# A nanobody against the helix and strand face of UspA

The surface this nanobody covers on UspA, a universal stress protein from Halobacteria, is made of a loop with an exposed leucine, the helix that follows it, and a beta strand with another helix on its far side. It offers hydrophobic patches, charged side chains and backbone groups available for hydrogen bonding.

Target sequence: MSRSTSILVPHDGSGHAQSALEYALETFPDGRIVLFHAIDPFERTDDEDEDEDEDEDGDGLTPLTEAWHENKREAASELFAEALEAVDVDPDDAEIETATAVGSPPQTIVGYVEDAEIDQVVMGSRGRSTRGTATDLRLGSTAEVVVRRVEIPVTVVR

Starting binder: EVQLVESGGGLVQPGRSLTLSCAASGSFFRYYYDGWYRQAPGKQRELVAAIAGGVTSYADSVKGRFTISRDNAKNSIYLQMNSLRPEDTALYYCARRTLDPNEPDYWGQGTQVTVSS

A model of the two together, with the target as the first chain:
């Protein structure tokens, strides 16, 4: 009759991303959840942090090197573990997969939807940016791109 | 389920160029982390160049001489090797990290590059 709905849940460690994960699990209890994190090699832009006193991975690892990848994969694994522990989900009782890809968040999300059998996206309205406030009704840049670019349903969770 | 097949290796004189090709079978996702690795006799395998989502990175020893590229439509990865030196002599492998593996989960058989006068 029906097959499991596949739901992509992008996660960057923010409260909005966590709310999206909670919503997806409650709304699609029999669905296949793909918890997804983009490993963005461009997060080290110099625009806002040109004074270089920001703590950058300690050694300023060069993107796409083995050391860089190991560091980012470990961070993603910790992010996933924390997110799943917070929702009190038994991994054996739910169909949850984790995935990462190297690239900007909007591009990797759009690309994954295009190249995989994803039925819908459930994502936070804003990411880890500190510029948004609770009263700011505008979508974050990633959500805006995803909503405009993908051709499947997108649920944006506030 | 992914198979990677390298080609383009050979014997060349110092200062010359070669292009290595890697044909990948199976599913394609443009944000896979692909790379070229090399292993000289008696040495550990080392990353030479990497590509993911249009971003590239190179080992210091080849920067400015080698260029990695990917043809998404053909599911193929290339390494343009210019100004070759004897120390570039090695068995060259392409490798792919699919989603969320700690190490490359697919490797080619390798293609030999020998740079000698």
């Amino acid at each position: 009759m029906s097959r499991s709905t596949s739901i992509l849940v992008p996660h960057d460690g923010s409260g909005h991303a966590q709310s999206a994960l909670e919503y997806a699990l409650e709304t699609f209890p029999d669905g296949r959840i793909v918890l997804f994190h983009a490993i963005d090699p461009f997060e080290r832009t110099d625009d806002e942090d040109e004074d270089e006193d920001e703590d950058e991975d300690g050694d300023g690892l060069t993107p796409l090197t083995e050391a860089w990848h190991e560091n980012k994969r470990e961070a993603a694994s910790e992010l996933f573990a924390e997110a799943l522990e917070a929702v009190d989900v038994d991994p054996d009782d739910a169909e949850i997969e984790t995935a990462t890809a190297v690239g900007s968040p909007p591009q990797t999300i759009v690309g994954y939807v295009e190249d995989a059998e994803i039925d819908q996206v459930v994502m936070g309205s804003r990411g880890r940016s500190t510029r948004g406030t609770a009263t700011d009704l505008r979508l974050g840049s990633t959500a805006e791109v995803v909503v405009r670019r993908v051709e499947i349903p997108v649920t944006v969770v506030r | 389920e992914v198979q990677l097949v390298e080609s383009g290796g050979g014997l060349v004189q110092p200062g010359r160029s070669l292009t290595l090709s890697c044909a990948a079978s199976g599913s394609f996702f443009r944000y896979y982390y692909d790379g070229w690795y090399r292993q000289a006799p008696g040495k550990q395998r080392e990353l030479v160049a990497a590509i993911a989502g249009g971003v590239t990175s190179y080992a210091d020893s080849v920067k400015g001489r080698f260029t990695i590229s990917r043809d998404n439509a053909k599911n193929s990865i290339y390494l343009q090797m210019n100004s070759l030196r004897p120390e570039d002599t090695a068995l060259y492998y392409c490798a792919r990290r699919t989603l969320d593996p700690n190490e490359p989960d697919y490797w080619g058989q390798g293609t030999q590059v020998t740079v000698s006068s």

Every structure and effect on binding here is a computed estimate, and none has been measured. Each step makes a pair of edits to the running best, so neither edit can take sole credit or blame.

## CDR1, its neighboring loops and the target strand

Step 1 puts methionine in place of Phe28 in CDR1 and leucine in place of Pro101 in CDR3. Phe28 only grazes target Asp115, and Pro101 lightly brushes target His69 and Arg73.

Here the pair is predicted to lower binding, so the starting design stays. The variant has no reliable placement on the target. Such light contacts hardly explain the loss, though the proline may help shape CDR3.

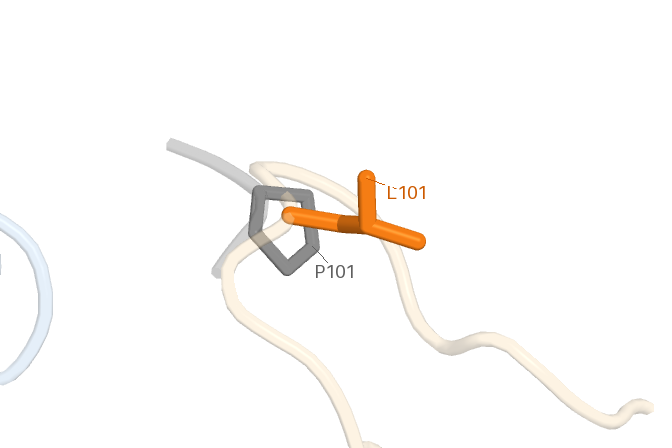
Leucine in place of Pro101, with the old side chain gray and the new one orange; target residues, blue in close-ups, are too distant to be drawn here. Here and below, any dashes link polar atoms that lie close in one sampled model; some don't hold up in repeat predictions, and the text doesn't count them.

Step 2 tries histidine in place of Tyr31 in CDR1 and asparagine in place of Leu99 in CDR3. Tyr31 rests against target Gln107 and Thr108 and hydrogen bonds to the Gln107 backbone. Leu99 lies against target Ala99 and Tyr112.

Modelled engagement of the target wanes, and both edits are dropped. His31 still meets target Thr108 and bonds to the Val102 backbone, and binder Arg30 gains a backbone hydrogen bond to target Asp115. Asn99 finds no steady partner, so lost hydrophobic contact may outweigh the new bonds.

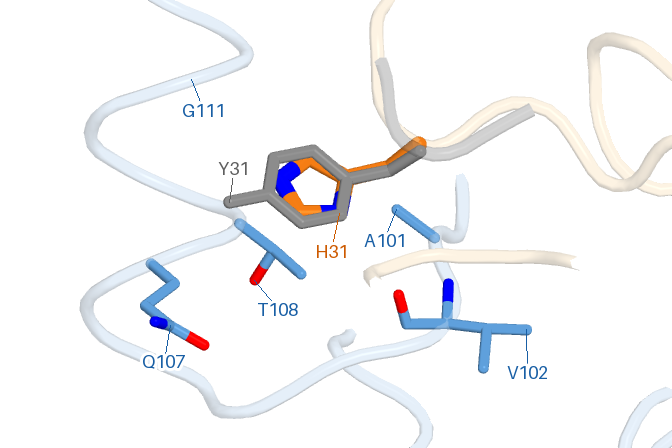
Histidine in place of Tyr31, with target Ala101, Val102, Gln107, Thr108 and Gly111.

Step 3 puts leucine in place of Arg30, a CDR1 residue that forms a salt bridge with target Glu114, and glutamate in place of Leu99, beside target Ala99 and Tyr112.

In the prediction, these edits render the binder far less sticky toward the target, and neither is kept. No dependable pose emerges. Removing a salt bridge while adding a carboxylate at a hydrophobic contact is plausibly costly on such an acidic target.

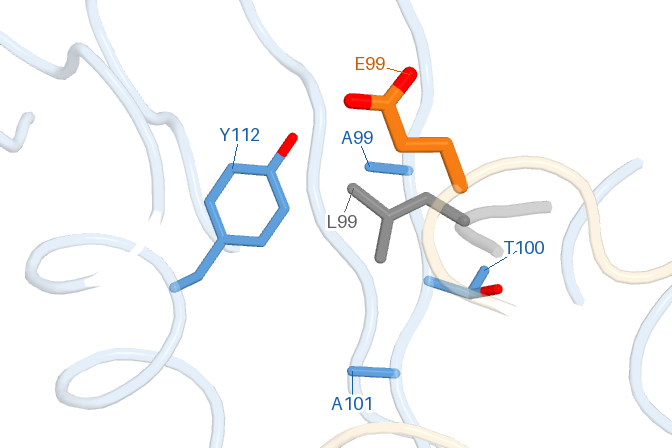
Glutamate in place of Leu99, with target Ala99, Thr100, Ala101 and Tyr112.

Step 4 tries tyrosine in place of Phe28 and aspartate in place of Gly53 in CDR2. The old residues make only glancing contact, with target Asp115 and Val102 respectively.

As for this pair, the binder is expected to hold the target more loosely, so the start remains the running best. The pose is too uncertain to read, although a charged side chain might fit poorly where glycine approaches a valine.

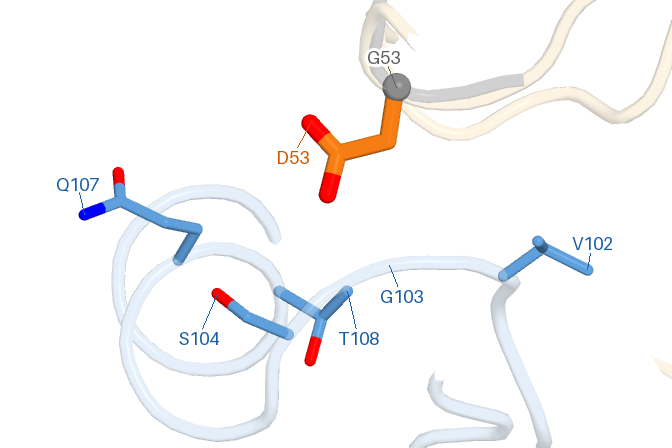
Aspartate in place of Gly53, with the variant laid onto the earlier design's pose near target Val102, Gly103, Ser104, Gln107 and Thr108.

Step 5 puts asparagine in place of both Asp34 in CDR1 and Asp100 in CDR3. Asp34 has no consistent contact with the target, while Asp100 leans on target Ala99.

As far as predicted binding goes, the pair is strongly beneficial, and this variant becomes the running best. Asn34 still has no steady partner. Asn100 nestles against target Thr98 and Thr100, hydrogen bonds to the side chain and backbone of that Thr98, and uses its own backbone to bond with target Arg73 and Thr100.

Its neighbors settle differently too. Binder Leu99 leaves target Tyr112 for a pocket that includes Ile39, Trp68, His69, Lys72 and Val102, and binder Pro101 now sits on target Ala76, Ser77 and Phe80. Binder Tyr31 pairs backbones with target Val102, and binder Tyr33 reaches target Trp68, while binder Asn102 loses its bond to target Arg73. Unlike aspartate, asparagine has a side chain that donates hydrogen bonds, which probably suits the strand. Removing the charge at binder position 34 may also help the loops rearrange.

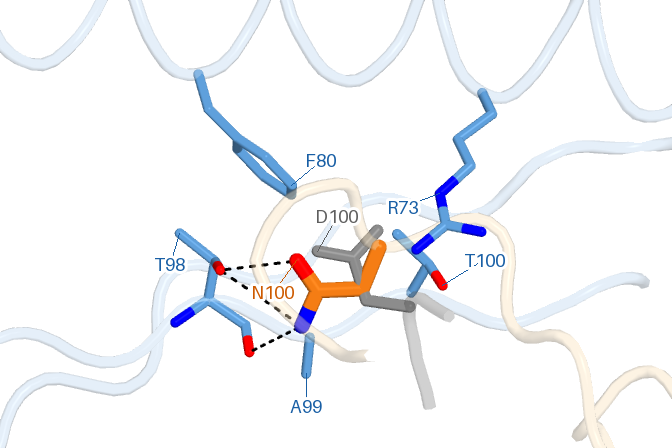
Asparagine in place of Asp100, with target Arg73, Phe80, Thr98, Ala99 and Thr100.

## The pocket and the helices on either side

Step 6 tries arginine in place of Phe28, still at the fringe by target Asp115, and phenylalanine in place of Leu99, which fills the pocket and bonds through its backbone to target Thr100.

The pair is computed to be highly unfavorable for binding and is set aside. The pose shifts, leaving Phe99 outside the pocket on target Ala101, Tyr112 and Asp115, all of which binder Phe29 lets go. Arg28 merely skims target Glu114 and Asp115. A rigid ring may be the wrong shape for a space that accepts leucine.

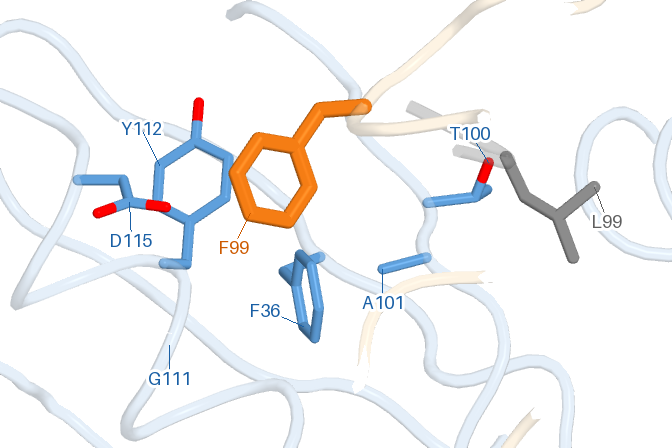
Phenylalanine in place of Leu99, with the old binder laid onto the new pose near target Ala101, Gly111, Tyr112 and Asp115.

Step 7 puts histidine in place of Phe29 and arginine in place of Tyr33, both in CDR1. Phe29 covers target Ala101, Gly111, Tyr112 and Asp115. Tyr33 lies against target Leu64, Trp68 and His69 and bonds to the Leu64 backbone.

Here the edits keep predicted binding roughly steady, and the running best is unchanged. His29 makes no lasting contact. Arg33 preserves the backbone bond and the contacts with target Leu64 and His69, and adds a salt bridge to Glu66. Either that bridge offsets the lost packing, or Phe29 contributes less than its contacts suggest.

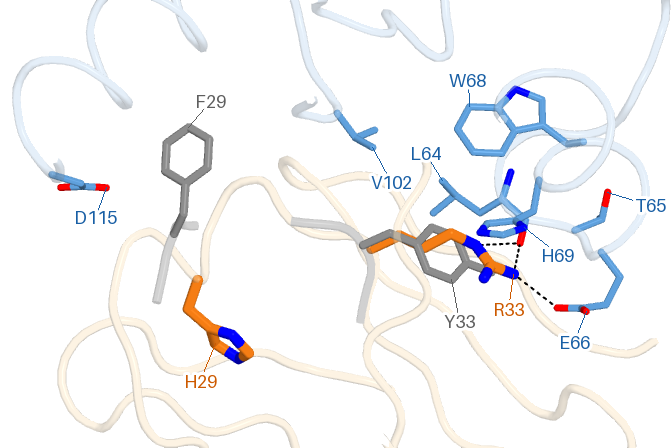
Arginine in place of Tyr33 and histidine in place of Phe29, with target Leu64, Glu66, Trp68, His69 and Asp115.

Step 8 tries glutamine in place of Tyr31 and tryptophan in place of Pro101. Tyr31 touches target Ala101, Val102, Gln107 and Thr108 and pairs backbones with Val102. Pro101 sits on target Ala76, Ser77 and Phe80.

Predicted engagement of the target falls sharply, and the edits are discarded. Gln31 touches only target Gly111, Trp101 moves to target Arg73 and Thr100, and binder Phe29 loses most of its packing. The helix patch probably suits a compact proline better than a bulky indole, and the lost backbone pairing may add to the cost.

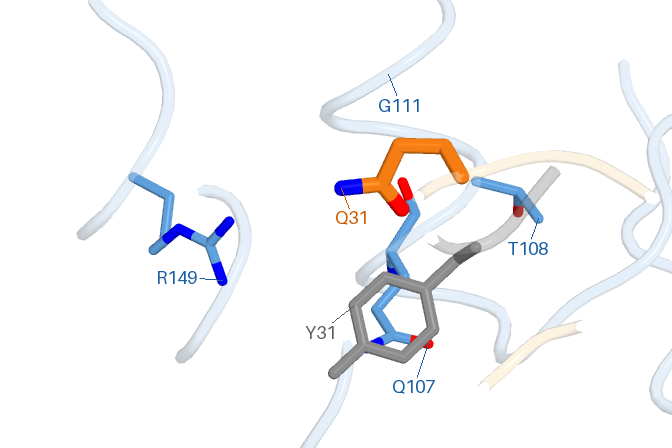
Glutamine in place of Tyr31, with the old binder laid onto the new pose near target Gln107, Thr108, Gly111 and Arg149.

Step 9 puts asparagine in place of Ser57 in CDR2 and glycine in place of Arg97 in CDR3. Ser57 bonds to the backbone of target Pro63 and touches Leu64. Arg97 forms a salt bridge with target Glu66 and both rests on and bonds to His69.

The modelled binder becomes much less sticky toward the target, so neither edit carries forward. Asn57 keeps the contact with target Leu64 but loses the hydrogen bond, Gly97 hardly reaches target His69, and binder Phe29 again sheds contacts. The likely cause is the loss of polar anchors on both sides of target Leu64.

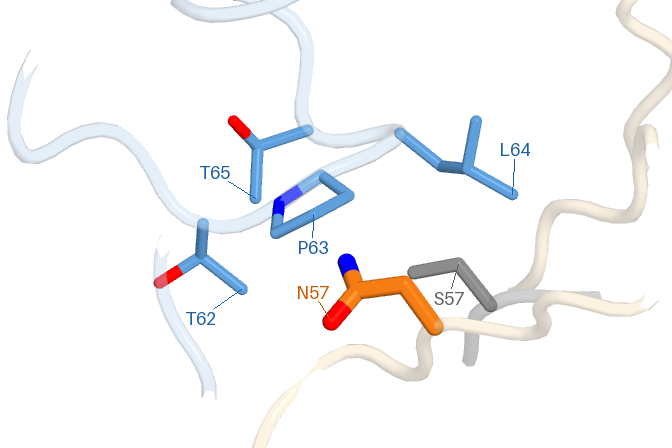
Asparagine in place of Ser57, with target Thr62, Pro63, Leu64 and Thr65.

Step 10 tries tyrosine in place of Arg30 and alanine in place of Tyr31. Arg30 holds the salt bridge to target Glu114. Tyr31 pairs backbones with target Val102 and also touches Ala101, Gln107 and Thr108.

With this pair, the binder is expected to hold the target more tightly, and it becomes the running best. Tyr30 takes over the backbone pairing with target Val102 and lies against Thr108 and Gly111, while Ala31 makes only faint contact. Binder Tyr33 gains a hydrogen bond to target His69, and the backbone of binder Thr98 gains one to target Arg73, although binder Phe29 loses most of its packing. CDR1 seems to slide by a residue, with the small alanine perhaps making room.

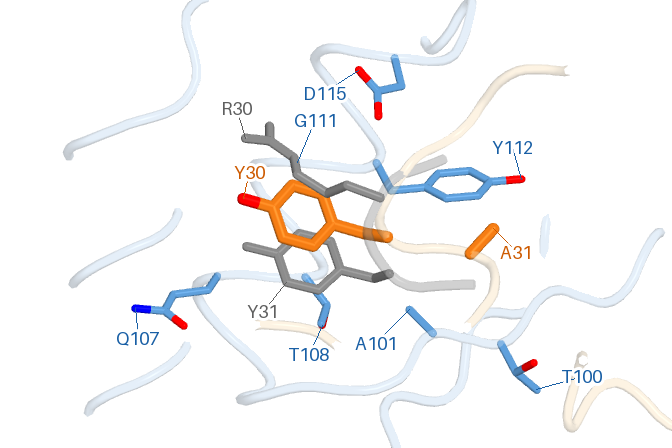
Tyrosine in place of Arg30 and alanine in place of Tyr31, with target Thr100, Ala101, Thr108, Gly111 and Tyr112.

## The tip of CDR3

Step 11 puts aspartate in place of Pro101, which rests on target Ala76, Ser77 and Phe80, and tyrosine in place of Glu103, whose backbone bonds to target Arg73.

As far as computed binding goes, the pair is severely detrimental and is not kept. Asp101 forms a salt bridge with target Arg73, and Tyr103 bonds to target Glu97. Meanwhile binder Tyr33 leaves target Trp68, and binder Arg97 and Thr98 lose their hydrogen bonds to target His69 and Arg73. The new polar contacts apparently cannot replace a snug fit along the helix.

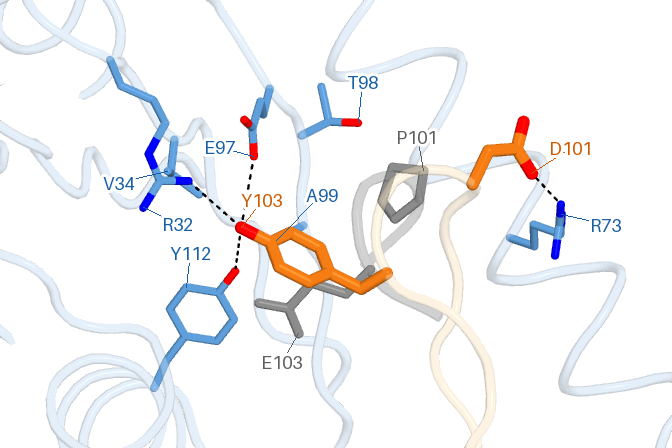
Aspartate in place of Pro101 and tyrosine in place of Glu103, with the old binder laid onto the new pose near target Arg73, Glu97, Thr98 and Ala99.

Step 12 tries arginine in place of both Phe28 and Asn100. Phe28 just brushes target Asp115, whereas Asn100 hydrogen bonds to target Arg73, Thr98 and Thr100.

The pair is predicted to be very unfavorable for binding, and the running best stands. Arg28 stays peripheral. Arg100 touches target Ala99 and retains only the backbone bond to Thr100. Binder Asn102 loses a bond to target Thr98, and binder Tyr30 comes off target Thr108 and Gly111. Arginine is probably too long to reproduce asparagine's close bonding, even though its charge complements the target.

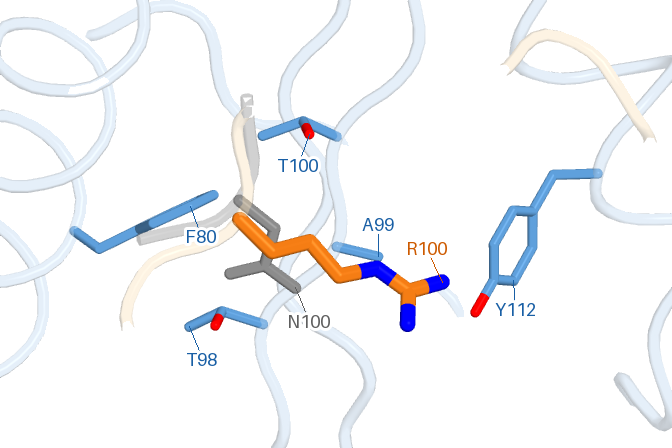
Arginine in place of Asn100, with target Phe80, Thr98, Ala99, Thr100 and Tyr112.

## The base of CDR3 and its neighbors

Step 13 puts leucine in place of Phe29, now only skimming target Asp115, and histidine in place of Arg97, the partner of target Glu66 and His69.

Here the edits greatly lower predicted binding and are dropped. The complex is too uncertain for contacts to be assigned. Histidine is shorter than arginine and mostly neutral, so it presumably cannot maintain the salt bridge.

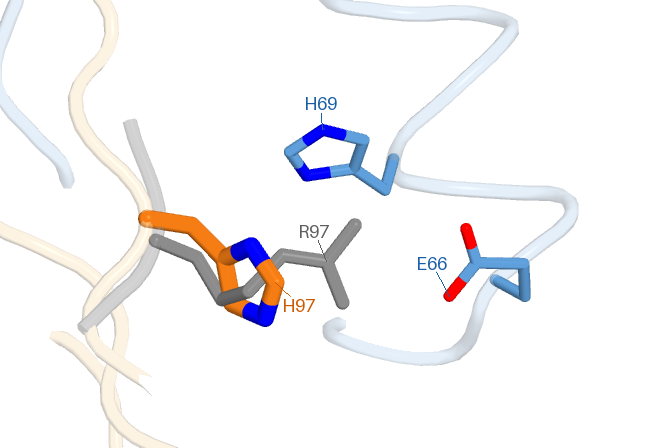
Histidine in place of Arg97, with the variant laid onto the earlier design's pose beside target Glu66 and His69.

Step 14 tries glutamate in place of binder Thr98, whose backbone bonds to target Arg73, and phenylalanine in place of Pro101, on target Ala76, Ser77 and Phe80.

Modelled engagement of the target wanes steeply, and neither edit is retained. No trustworthy pose results. Losing proline may again unsettle the loop, and the added negative charge could also hurt.

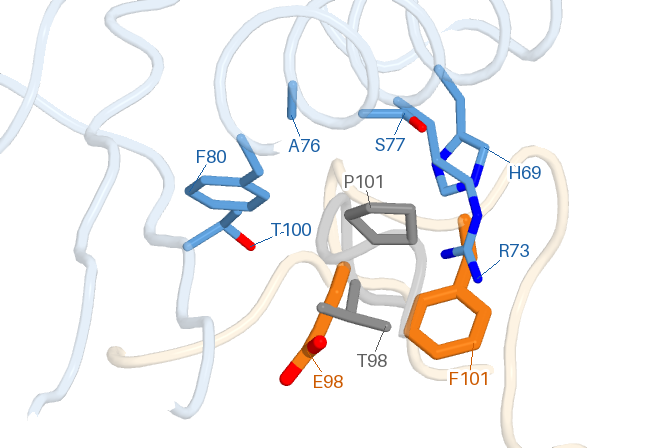
Phenylalanine in place of Pro101 and glutamate in place of Thr98, with the variant laid onto the earlier design's pose near target Arg73, Ala76, Ser77 and Phe80.

Step 15 puts valine in place of Tyr33 and leucine in place of Arg97. Both old residues touch and bond to target His69. Tyr33 also meets target Leu64 and Trp68, and Arg97 bridges to target Glu66.

These edits are predicted to leave the binder far less sticky toward the target, and they are discarded. The variant cannot be placed with confidence. Neither new side chain can hydrogen bond or carry a charge, which likely weakens the hold on the helix.

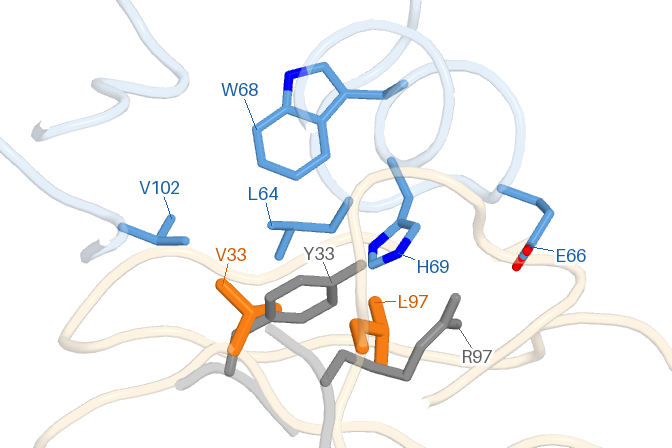
Valine in place of Tyr33 and leucine in place of Arg97, with the variant laid onto the earlier design's pose near target Leu64, Glu66, Trp68 and His69.

## The interface as a whole

The best design overall comes from step 10 and carries Tyr30, Ala31, Asn34 and Asn100. It is predicted to bind far better than the start, and its interface is modelled with confidence.

Final binder: EVQLVESGGGLVQPGRSLTLSCAASGSFFYAYYNGWYRQAPGKQRELVAAIAGGVTSYADSVKGRFTISRDNAKNSIYLQMNSLRPEDTALYYCARRTLNPNEPDYWGQGTQVTVSS

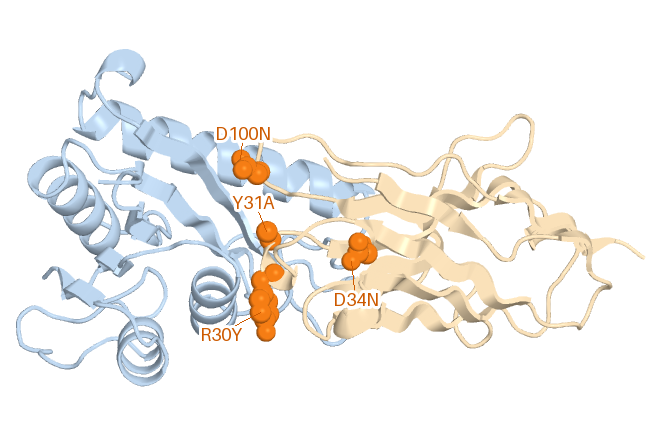
The whole final complex, with the target pale blue, the binder pale orange and the side chains that differ from the start as orange spheres.

The predictions favor a CDR3 fitted between the target's helix and strand. That calls for a long, positive Arg97 to reach target Glu66 and His69, an aliphatic Leu99 for the pocket by target Ile39 and Trp68, a short, neutral Asn100 to bond along target Thr98 and Thr100, and a compact Pro101 against target Ala76, Ser77 and Phe80.

In CDR1, they favor a tyrosine that lies on target Thr108 while its backbone pairs with Val102, preferably at binder position 30 with alanine next to it. Binder position 33 seems to need a large side chain that can hydrogen bond, with tyrosine retained and arginine tolerated alongside His29. In CDR2, Ala50, Ala52 and Val55 surround target Leu64, though no step tests them, and binder Ser57 bonds to the backbone of target Pro63.

Because the edits come in pairs, these preferences remain inferences. With that caution, the predictions argue against replacing binder Arg97 or Pro101, putting an aromatic or polar side chain at binder position 99, lengthening position 100 to arginine, or placing acidic residues at positions 98 to 101.